# Designing an antibody Fv against a Solirubrobacterales cupin

This site asks a binder to handle charge and shape together. It is made mostly of loops, where acidic side chains such as Glu57, Asp95, Glu175 and Asp176 mix with nonpolar prolines and the positive Arg147.

The target is a cupin domain-containing protein from Solirubrobacterales. All structures and binding effects here come from computation, not experiment.

Target sequence: MHQPLSRSVVGPHDGEIITDRPGRTVRILVSGDEAITMTWSRFVEGEHGPDLHVHHEHTDAFYVVRGTMTYIFGTDDARRELTAGAGTVLVAPPDVPHSFWNAGPDEVVFLNIHTPDTNFAHYLRTRRDQIDWDGFDQFPPPPTGNRPGSDAIVVAPGAGEPGPDPATLVRYVGEDLVVTEEPDRLTISIPSSPGPDVVYLLNA

Starting Fv: VH: QVQLQQSGAELMKPGASVKISCKATGYRFTLAPIAWVKQRPGHGLEWIGEIKPRSGATNYNEKFKGKATFTADTSSNTAYMQLSSLTSEDSAVYYCARGFKNIPRFKYWGQGTTLTVSS VL: DIQMTQTTSSLSASLGDRVTISCRASQDISGFLNWYQQKPDGTVKLLIYYASVLHSGVPSRFSGSGSGTDYSLTISNLEQEDIATYFCQQDLEPPVTFGGGTKLEIK

Here is the predicted structure of the unmutated complex.
């Protein structure tokens, strides 16, 4: 018996508006779920996420929907800078320092996935509403530098393992996150929570 | 609030087995491994090992293989450690602990369970 | 296996003193060292991680330092509530290992 595909199907026009200005759009696509928070963002040239940081309690993952994002992973001798084009999956586990911005010239659209939820939606809402709240799982990079054996995972566009269906590509498999892709959809599964898959409609 | 609540003190005879529980509240139980730590006077703290509650995967300190067996029940959010073939060397306080996700940096500790093994 | 050594098993000091507790690893652990406080009632709390980063809610009189194989925990203005046993622990590689502890008492 096949399981239902997803209880949460979202597209590029869905979600709760956090920011909507000419250079930057941020919407919450999935919240209220202990297993996952997911956002949709559009950055023009020069827009950036947080300064270099780590998380302690969640995995921070990204899918570039269109355009190109510049990422920094790591510190000191382990520091690397890379450019991620459309179709790239990036995963920063806990204790992996990262930052990102759009070096331009074109806009970038990306998904940001947190697993488990560590109150990211609340954090975004308080920042929108100019309420001071410091409970989000975000910290300065460690003074020790990178933990040996821990690194960001970067899956190039089109990379992954074949799924059981010829059209399905398994882009990333981890203990707390599985990303699969079909031509018209991205499916995000949280193995620790057998409840909801999230489906993002790539061509909507 | 995250809490790890352990079962109460145990008084056991040599050769018996005992099962100590660790109930997690205030977070998603499958988020992170549960570690077990032994404390005897004069021996400090010893890491026994850990269990990943979602998969049931275990990693034991070689010193405790054959002595300790970990299980986890995701329906009750409870981890268990069974100690077999008890001897006086097993008399100790036992803690469960949870780290920063998969990193064994123990942010949360149970209150400890005293085990006394006496003839 | 990485062995963690706290050569001082007990230490007496007066209120207001500056106290330093030492910890040595058998090999370079590159600052992947944590400090814990165990109160007399058995309650254990994380104090410091990454050798020097203060855990949330820990008083600023606690600090950690060191690199390579040699680490220390400092209490800069000893208070009555600081009566406890202090353990270092490496988290670089399994098996996770602890120091033998340093029991701090007030004179």
């Amino acid at each position: 018996m096949h399981q239902p595909l997803s209880r949460s199907v979202v597209g590029p026009h869905d979600g709760e508006i956090i920011t909507d200005r000419p250079g930057r759009t941020v919407r919450i696509l999935v919240s209220g779920d202990e297993a996952i928070t997911m956002t949709w963002s559009r950055f023009v040239e020069g827009e950036h996420g947080p300064d270099l940081h780590v998380h302690h309690e969640h995995t921070d993952a990204f899918y570039v929907v269109r355009g190109t994002m510049t990422y920094i992973f790591g510190t000191d001798d382990a520091r690397r800078e890379l450019t991620a084009g459309a179709g790239t999956v990036l995963v920063a586990p806990p204790d992996v320092p990262h930052s990102f911005w759009n070096a331009g010239p074109d806009e970038v659209v990306f998904l940001n996935i947190h697993t488990p939820d560590t109150n990211f939606a609340h954090y975004l809402r308080t920042r929108r509403d100019q309420i001071d709240w410091d409970g989000f799982d975000q910290f300065p990079p460690p003074p020790t530098g990178n933990r040996p054996g821990s690194d960001a995972i970067v899956v190039a566009p089109g990379a992954g393992e074949p799924g059981p269906d010829p059209a399905t590509l398994v882009r990333y498999v981890g203990e707390d996150l599985v990303v699969t892709e079909e031509p018209d959809r991205l499916t995000i599964s949280i193995p620790s929570s057998p409840g909801p898959d999230v489906v993002y409609l790539l061509n909507a | 609030q995250v809490q790890l609540q352990q079962s109460g003190a145990e008084l056991m005879k040599p050769g018996a087995s005992v099962k100590i529980s660790c109930k997690a509240t205030g977070y998603r139980f499958t988020l992170a491994p549960i570690a077990w730590v032994k404390q005897r006077p004069g021996h400090g703290l010893e890491w026994i090992g850990e269990i990943k509650p979602r998969s049931g995967a275990t990693n034991y300190n070689e010193k405790f293989k054959g002595k300790a067996t970990f299980t986890a029940d995701t329906s009750s959010n409870t981890a268990y450690m069974q100690l077999s073939s008890l001897t006086s060397e097993d008399s100790a306080v036992y803690y469960c602990a949870r780290g920063f996700k998969n990193i064994p940096r123990f942010k949360y500790w149970g209150q400890g369970t005293t085990l006394t093994v006496s003839s | 296996d990485i062995q963690m050594t706290q050569t001082t098993s007990s230490l007496s000091a007066s209120l207001g003193d500056r106290v330093t507790i030492s910890c040595r690893a058998s090999q370079d652990i590159s600052g992947f060292l944590n400090w814990y406080q165990q109160k007399p009632d058995g309650t254990v709390k994380l104090l410091i991680y990454y050798a020097s980063v203060l855990h949330s809610g820990v008083p600023s009189r606690f600090s950690g330092s060191g690199s390579g194989t040699d680490y220390s925990l400092t209490i800069s203005n000893l208070e009555q509530e600081d009566i406890a046993t202090y353990f270092c622990q490496q988290d670089l590689e399994p098996p996770v290992t602890f120091g033998g502890g340093t029991k701090l008492e007030i004179k």

H: and L: mark the binder's heavy and light chains, and unprefixed residues are the target's. Numbering is sequential along each chain. Each variant is built on the baseline, the best design up to that point.

## H:K52N + H:R54W

The binder with H:K52N + H:R54W is predicted to underperform the baseline. In CDR-H2, H:Lys52 forms a salt bridge with Glu175, which asparagine reduces to a hydrogen bond. H:Trp54 rests on Pro191 and Ser192 just as arginine does. The missing charge pair is a plausible cost, though H:Arg98 also loses its bridge to Glu57.

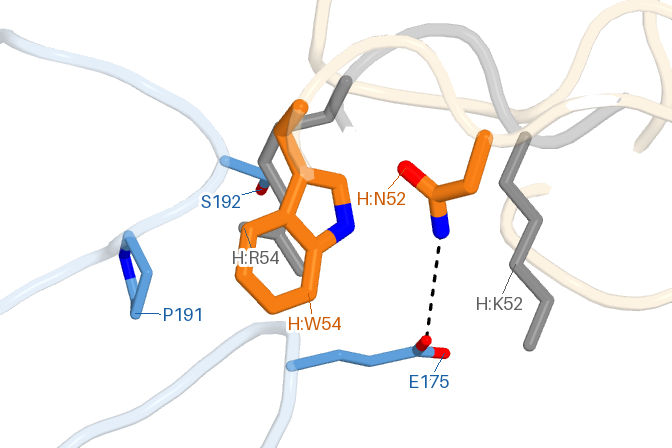
H:K52N + H:R54W near Glu175, Pro191 and Ser192, with old side chains gray, new ones orange and target residues blue. Each close-up shows one of several predicted models, with close polar atoms joined by dashes; only those that persist from model to model count as bonds in the text.

## H:R54Y + H:N102R

H:R54Y + H:N102R is expected to bind far more tightly than the baseline. In CDR-H3, H:Asn102 only grazes Glu175, whereas arginine lies against Pro94 and pairs with Asp176. Its long, positively tipped side chain suits a proline beside an acid. H:Tyr54 keeps contact with Ser192, and H:Arg28 gains a salt bridge to Asp33. Both substitutions carry forward, their separate contributions unknown.

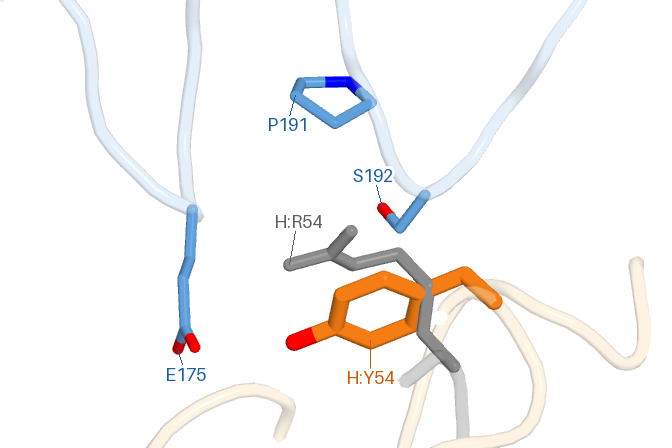
H:R54Y with Glu175, Pro191 and Ser192.

## H:R102G + L:Y49K

Predicted affinity for the H:R102G + L:Y49K variant drops sharply. Glycine has no side chain to reach Pro94 or Asp176. In the light-chain framework, L:Tyr49 leans on His56, while lysine touches Phe139 instead. H:Phe100 also leaves His56, so the loss may reflect both the missing salt bridge and a less covered histidine.

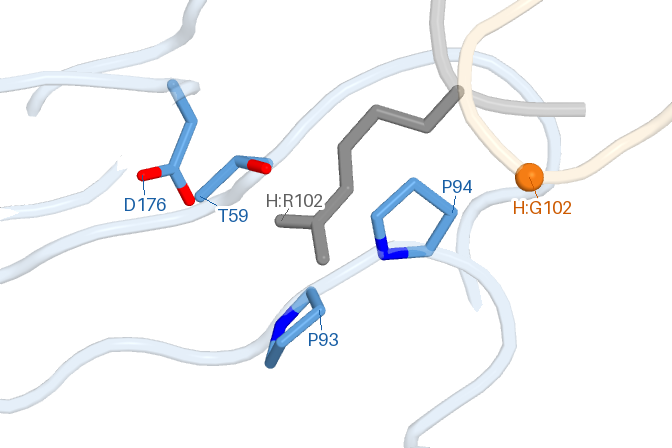
H:R102G with Pro93, Pro94 and Asp176.

## H:L31I + L:V53S

The H:L31I + L:V53S variant's computed affinity falls steeply. In the baseline, H:Leu31 of CDR-H1 fits against Glu34, Ala35 and Ser192, and L:Val53 of CDR-L2 meets Phe139. Isoleucine branches closer to the backbone, and serine gives up nonpolar surface. Either could matter, but the variant has no reliable pose to show which.

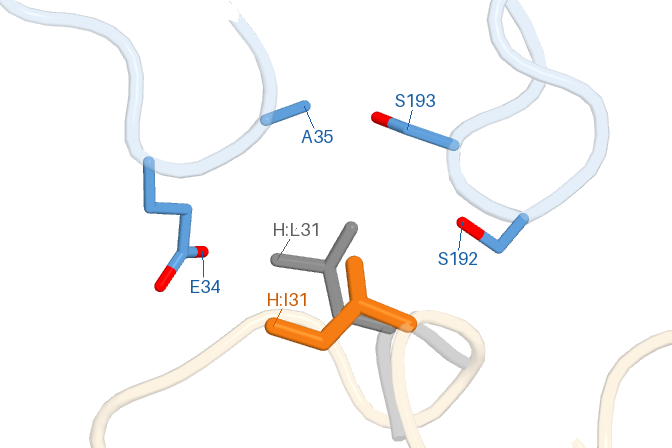
H:L31I, overlaid on the baseline pose, with Glu34, Ala35 and Ser192.

## H:I103T + L:Y50T

In terms of predicted binding, H:I103T + L:Y50T makes the binder superior to the baseline. L:Tyr50 in CDR-L2 touches His56 and Pro142, while the smaller threonine stays on His56 and hydrogen-bonds to it. H:Ile103 sits against Arg147, which threonine hardly reaches, and the backbone of L:Leu92 gains a hydrogen bond to that arginine. Small polar groups may fit this region better. Both threonines join the baseline.

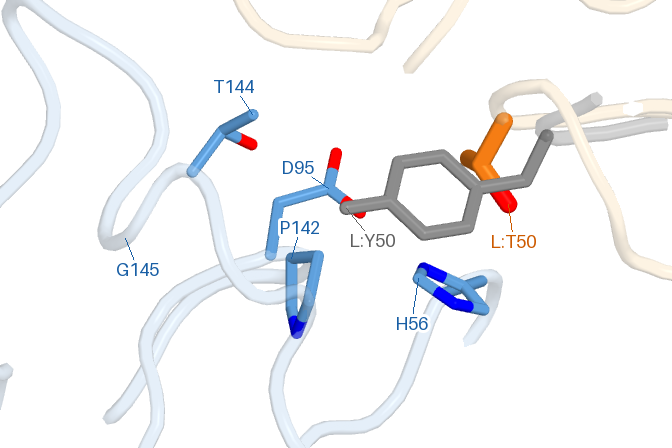
L:Y50T with His56, Asp95 and Pro142.

## L:F32D + L:V53Y

The L:F32D + L:V53Y variant is predicted to bind much less avidly than the baseline. L:Phe32 in CDR-L1 lies against Asp95, Arg147 and Pro148, and L:Val53 against Phe139. Aspartate might be repelled by Asp95, and tyrosine might crowd Phe139. With no dependable pose for the variant, both ideas remain conjecture.

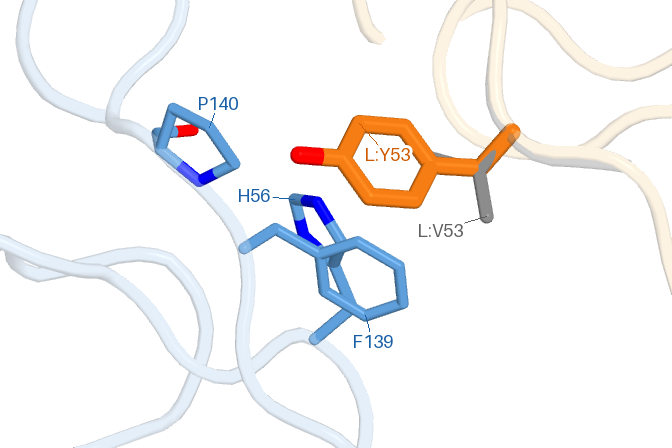
L:V53Y, overlaid on the baseline pose, with His56, Phe139 and Pro140.

## H:L31F + H:T103S

The binder with H:L31F + H:T103S is expected to fall short of the baseline. Phenylalanine trades leucine's contacts with Glu34 and Ala35 for one with Pro116, and the backbone of nearby H:Arg28 loses its hydrogen bond to Glu34. Position 103 is peripheral as either threonine or serine, which points tentatively to a poor fit at position 31.

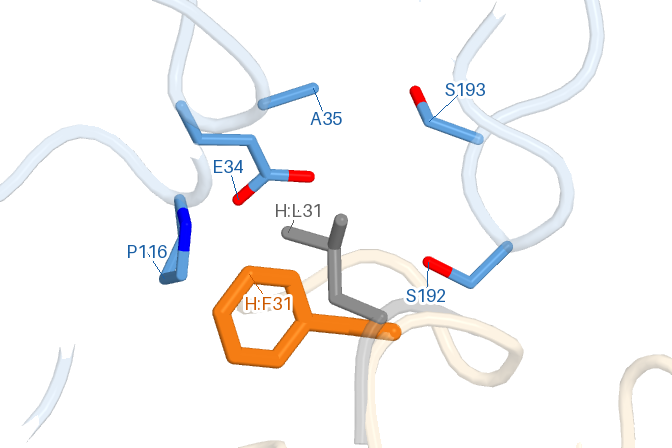
H:L31F with Glu34, Ala35 and Pro116.

## L:Y49E + L:D91E

L:Y49E + L:D91E is modelled as far looser than the baseline. Glutamate at position 49 loses tyrosine's contact with His56 and finds no stable partner. In CDR-L3, L:Glu91 keeps aspartate's salt bridge and backbone hydrogen bond to Arg147, but the binder shifts and H:Arg28 leaves Ser193. The lost ring, added negative charge or longer side chain at 91 could each contribute.

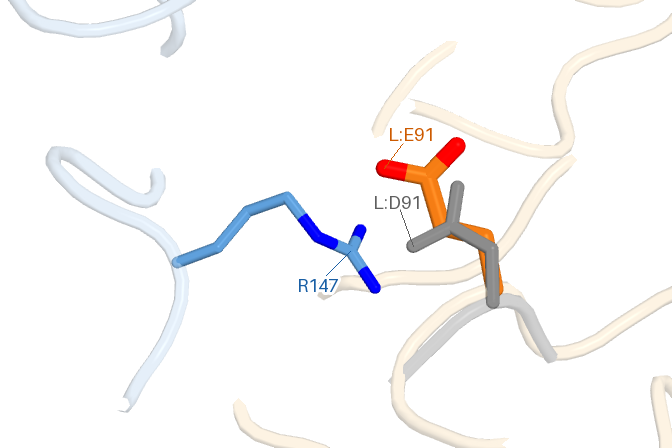
L:D91E with Arg147, the old binder overlaid on the new pose.

## H:R105M + L:F32L

Predicted affinity for the H:R105M + L:F32L variant goes down a long way. H:Arg105 in CDR-H3 pairs with Asp95 and hydrogen-bonds to the His56 backbone, although it sits near the like-charged Arg147. Methionine would remove that repulsion along with those bonds. Leucine offers Asp95, Arg147 and Pro148 less surface than phenylalanine. The pose is too uncertain to separate these effects.

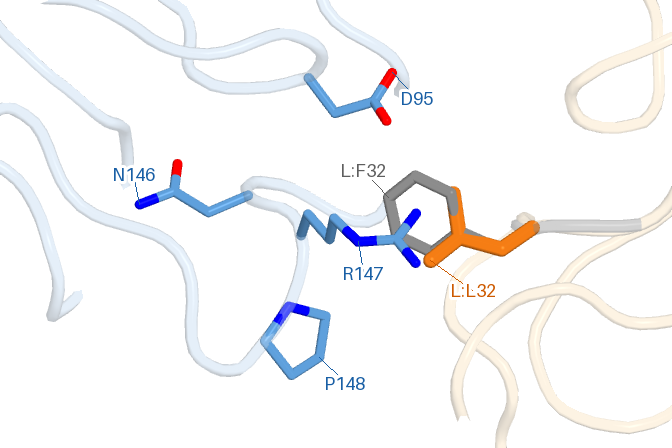
L:F32L, overlaid on the baseline pose, with Asp95, Arg147 and Pro148.

## H:K52Y + H:R102N

The H:K52Y + H:R102N variant's modelled affinity decreases greatly. Tyrosine loses the salt bridge to Glu175 and makes no lasting contact. H:Asn102 stays on Pro94 and hydrogen-bonds to Thr59 and the Glu57 backbone, but gives up the bridge to Asp176. Neutral hydrogen bonds seem a poor exchange for charge pairing at these adjacent acids.

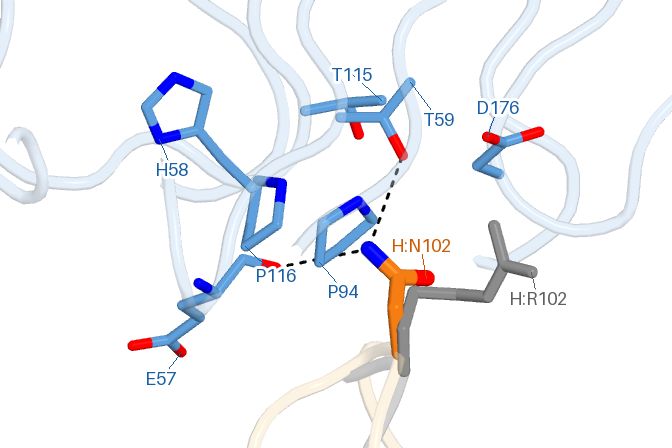
H:R102N with Glu57, Thr59, Pro94 and Asp176.

## H:K101R + L:F32G

In computed target binding, H:K101R + L:F32G is an improvement on the baseline. H:Lys101 in CDR-H3 touches Pro116 and hydrogen-bonds to Thr115, Ser192 and the Asp176 backbone. Arginine's broader guanidinium group keeps those partners, reaches the Thr115 backbone and forms a salt bridge with Asp176. Glycine gives up nearly all of L:Phe32's contacts, so that ring appears dispensable in this setting. Both substitutions are kept.

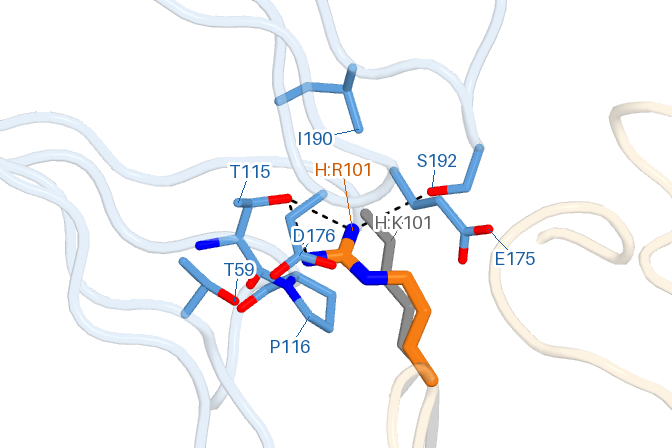
H:K101R with Thr115, Pro116, Asp176 and Ser192.

## H:R101K + L:L92Y

The H:R101K + L:L92Y variant is predicted to bind less avidly than the baseline. Returning to lysine removes the Asp176 salt bridge and the bond to the Thr115 backbone. L:Tyr92 covers Arg147 and Pro148 much as leucine does. This supports a preference for arginine at 101, though tyrosine may have its own cost.

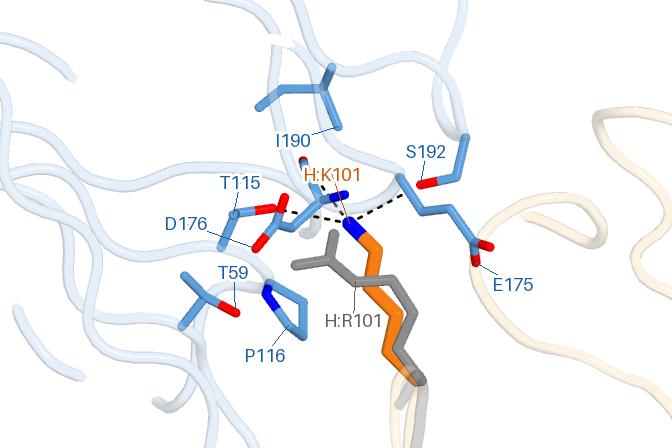
H:R101K with Thr115, Pro116, Asp176 and Ser192.

## H:Y54R + H:R101L

The binder with H:Y54R + H:R101L is predicted to trail the baseline by a wide margin. Leucine retains the Pro116 contact but cannot make arginine's polar bonds to Thr115, Ser192 and Asp176. H:Arg54 keeps tyrosine's contacts with Pro191 and Ser192 and adds a hydrogen bond to the Pro191 backbone. Position 101 is therefore the likelier source of the loss.

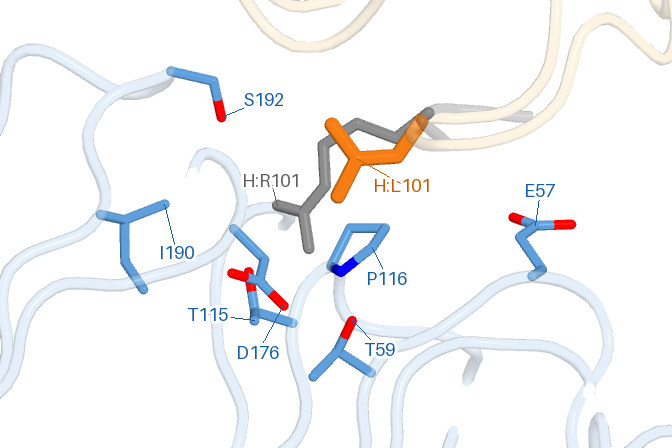
H:R101L with Thr115, Pro116, Asp176 and Ser192.

## L:Y49V + L:T50L

L:Y49V + L:T50L is expected to be looser than the baseline. Valine still touches His56, but L:Leu50 leaves it for Asp95 and Pro142, placing a nonpolar group beside a carboxylate. H:Arg101 loses its salt bridge to Asp176, and H:Lys107 its bridge to Glu57. A changed fit around His56 may thus disturb the heavy chain's charge pairs.

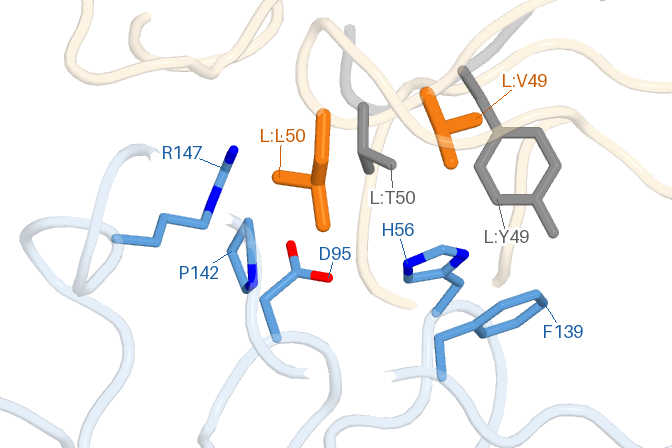
L:Y49V + L:T50L with His56, Asp95 and Pro142.

## H:K52A + H:R102H

Predicted affinity for the H:K52A + H:R102H variant falls markedly. Alanine is too short to reach Glu175. Histidine preserves the contacts with Pro94 and Asp176 but, being mostly uncharged, offers a hydrogen bond in place of a salt bridge. Neighboring H:Arg101 also loses part of its hold on Thr115. Again, positive charge seems to matter beside these acids.

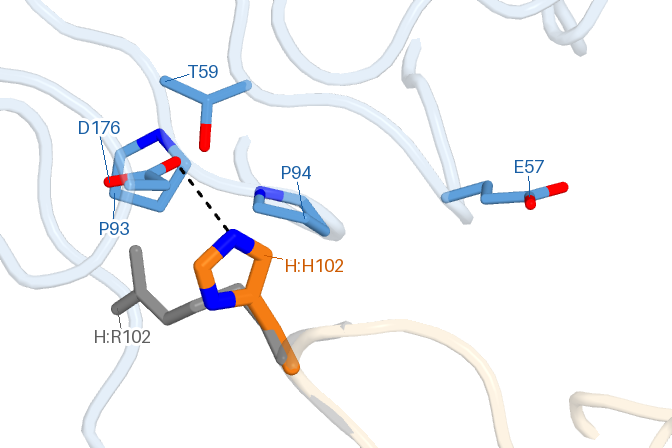
H:R102H with Pro93, Pro94 and Asp176.

## The resulting design

The best design carries H:R54Y + H:K101R + H:N102R + H:I103T + L:F32G + L:Y50T. It has a confidently modelled interface and is predicted to bind far better than the starting Fv.

Final Fv: VH: QVQLQQSGAELMKPGASVKISCKATGYRFTLAPIAWVKQRPGHGLEWIGEIKPYSGATNYNEKFKGKATFTADTSSNTAYMQLSSLTSEDSAVYYCARGFRRTPRFKYWGQGTTLTVSS VL: DIQMTQTTSSLSASLGDRVTISCRASQDISGGLNWYQQKPDGTVKLLIYTASVLHSGVPSRFSGSGSGTDYSLTISNLEQEDIATYFCQQDLEPPVTFGGGTKLEIK

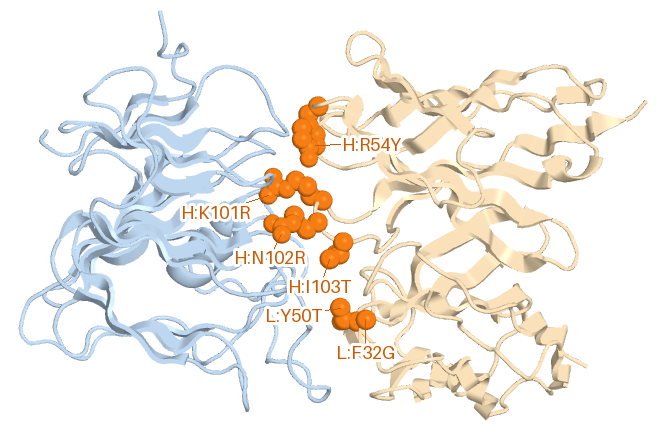
The final complex, with the target pale blue, the binder pale orange and side chains that differ from the start as orange spheres.

## What this target wants

The predictions favor positive side chains aimed at the target's acids. H:Arg101 and H:Arg102 meet Asp176 while lying against Pro116 and Pro94, respectively, and H:Lys52 meets Glu175. H:Arg28, H:Arg105 and H:Lys107 pair with Asp33, Asp95 and Glu57, while L:Asp91 supplies the opposite charge for Arg147.

Around these pairs, the favored design has H:Leu31 at Glu34 and Ala35, H:Tyr54 on Pro191 and Ser192, L:Val53 on Phe139 and L:Leu92 on Pro148. H:Phe100, L:Tyr49 and the small, polar L:Thr50 cover His56. Small residues suffice at H:103 and L:32.

The predictions disfavor neutral residues at H:52, H:101 and H:102, charged ones at L:49, and isoleucine or phenylalanine at H:31. Because substitutions come in pairs throughout, each single-position preference remains an inference.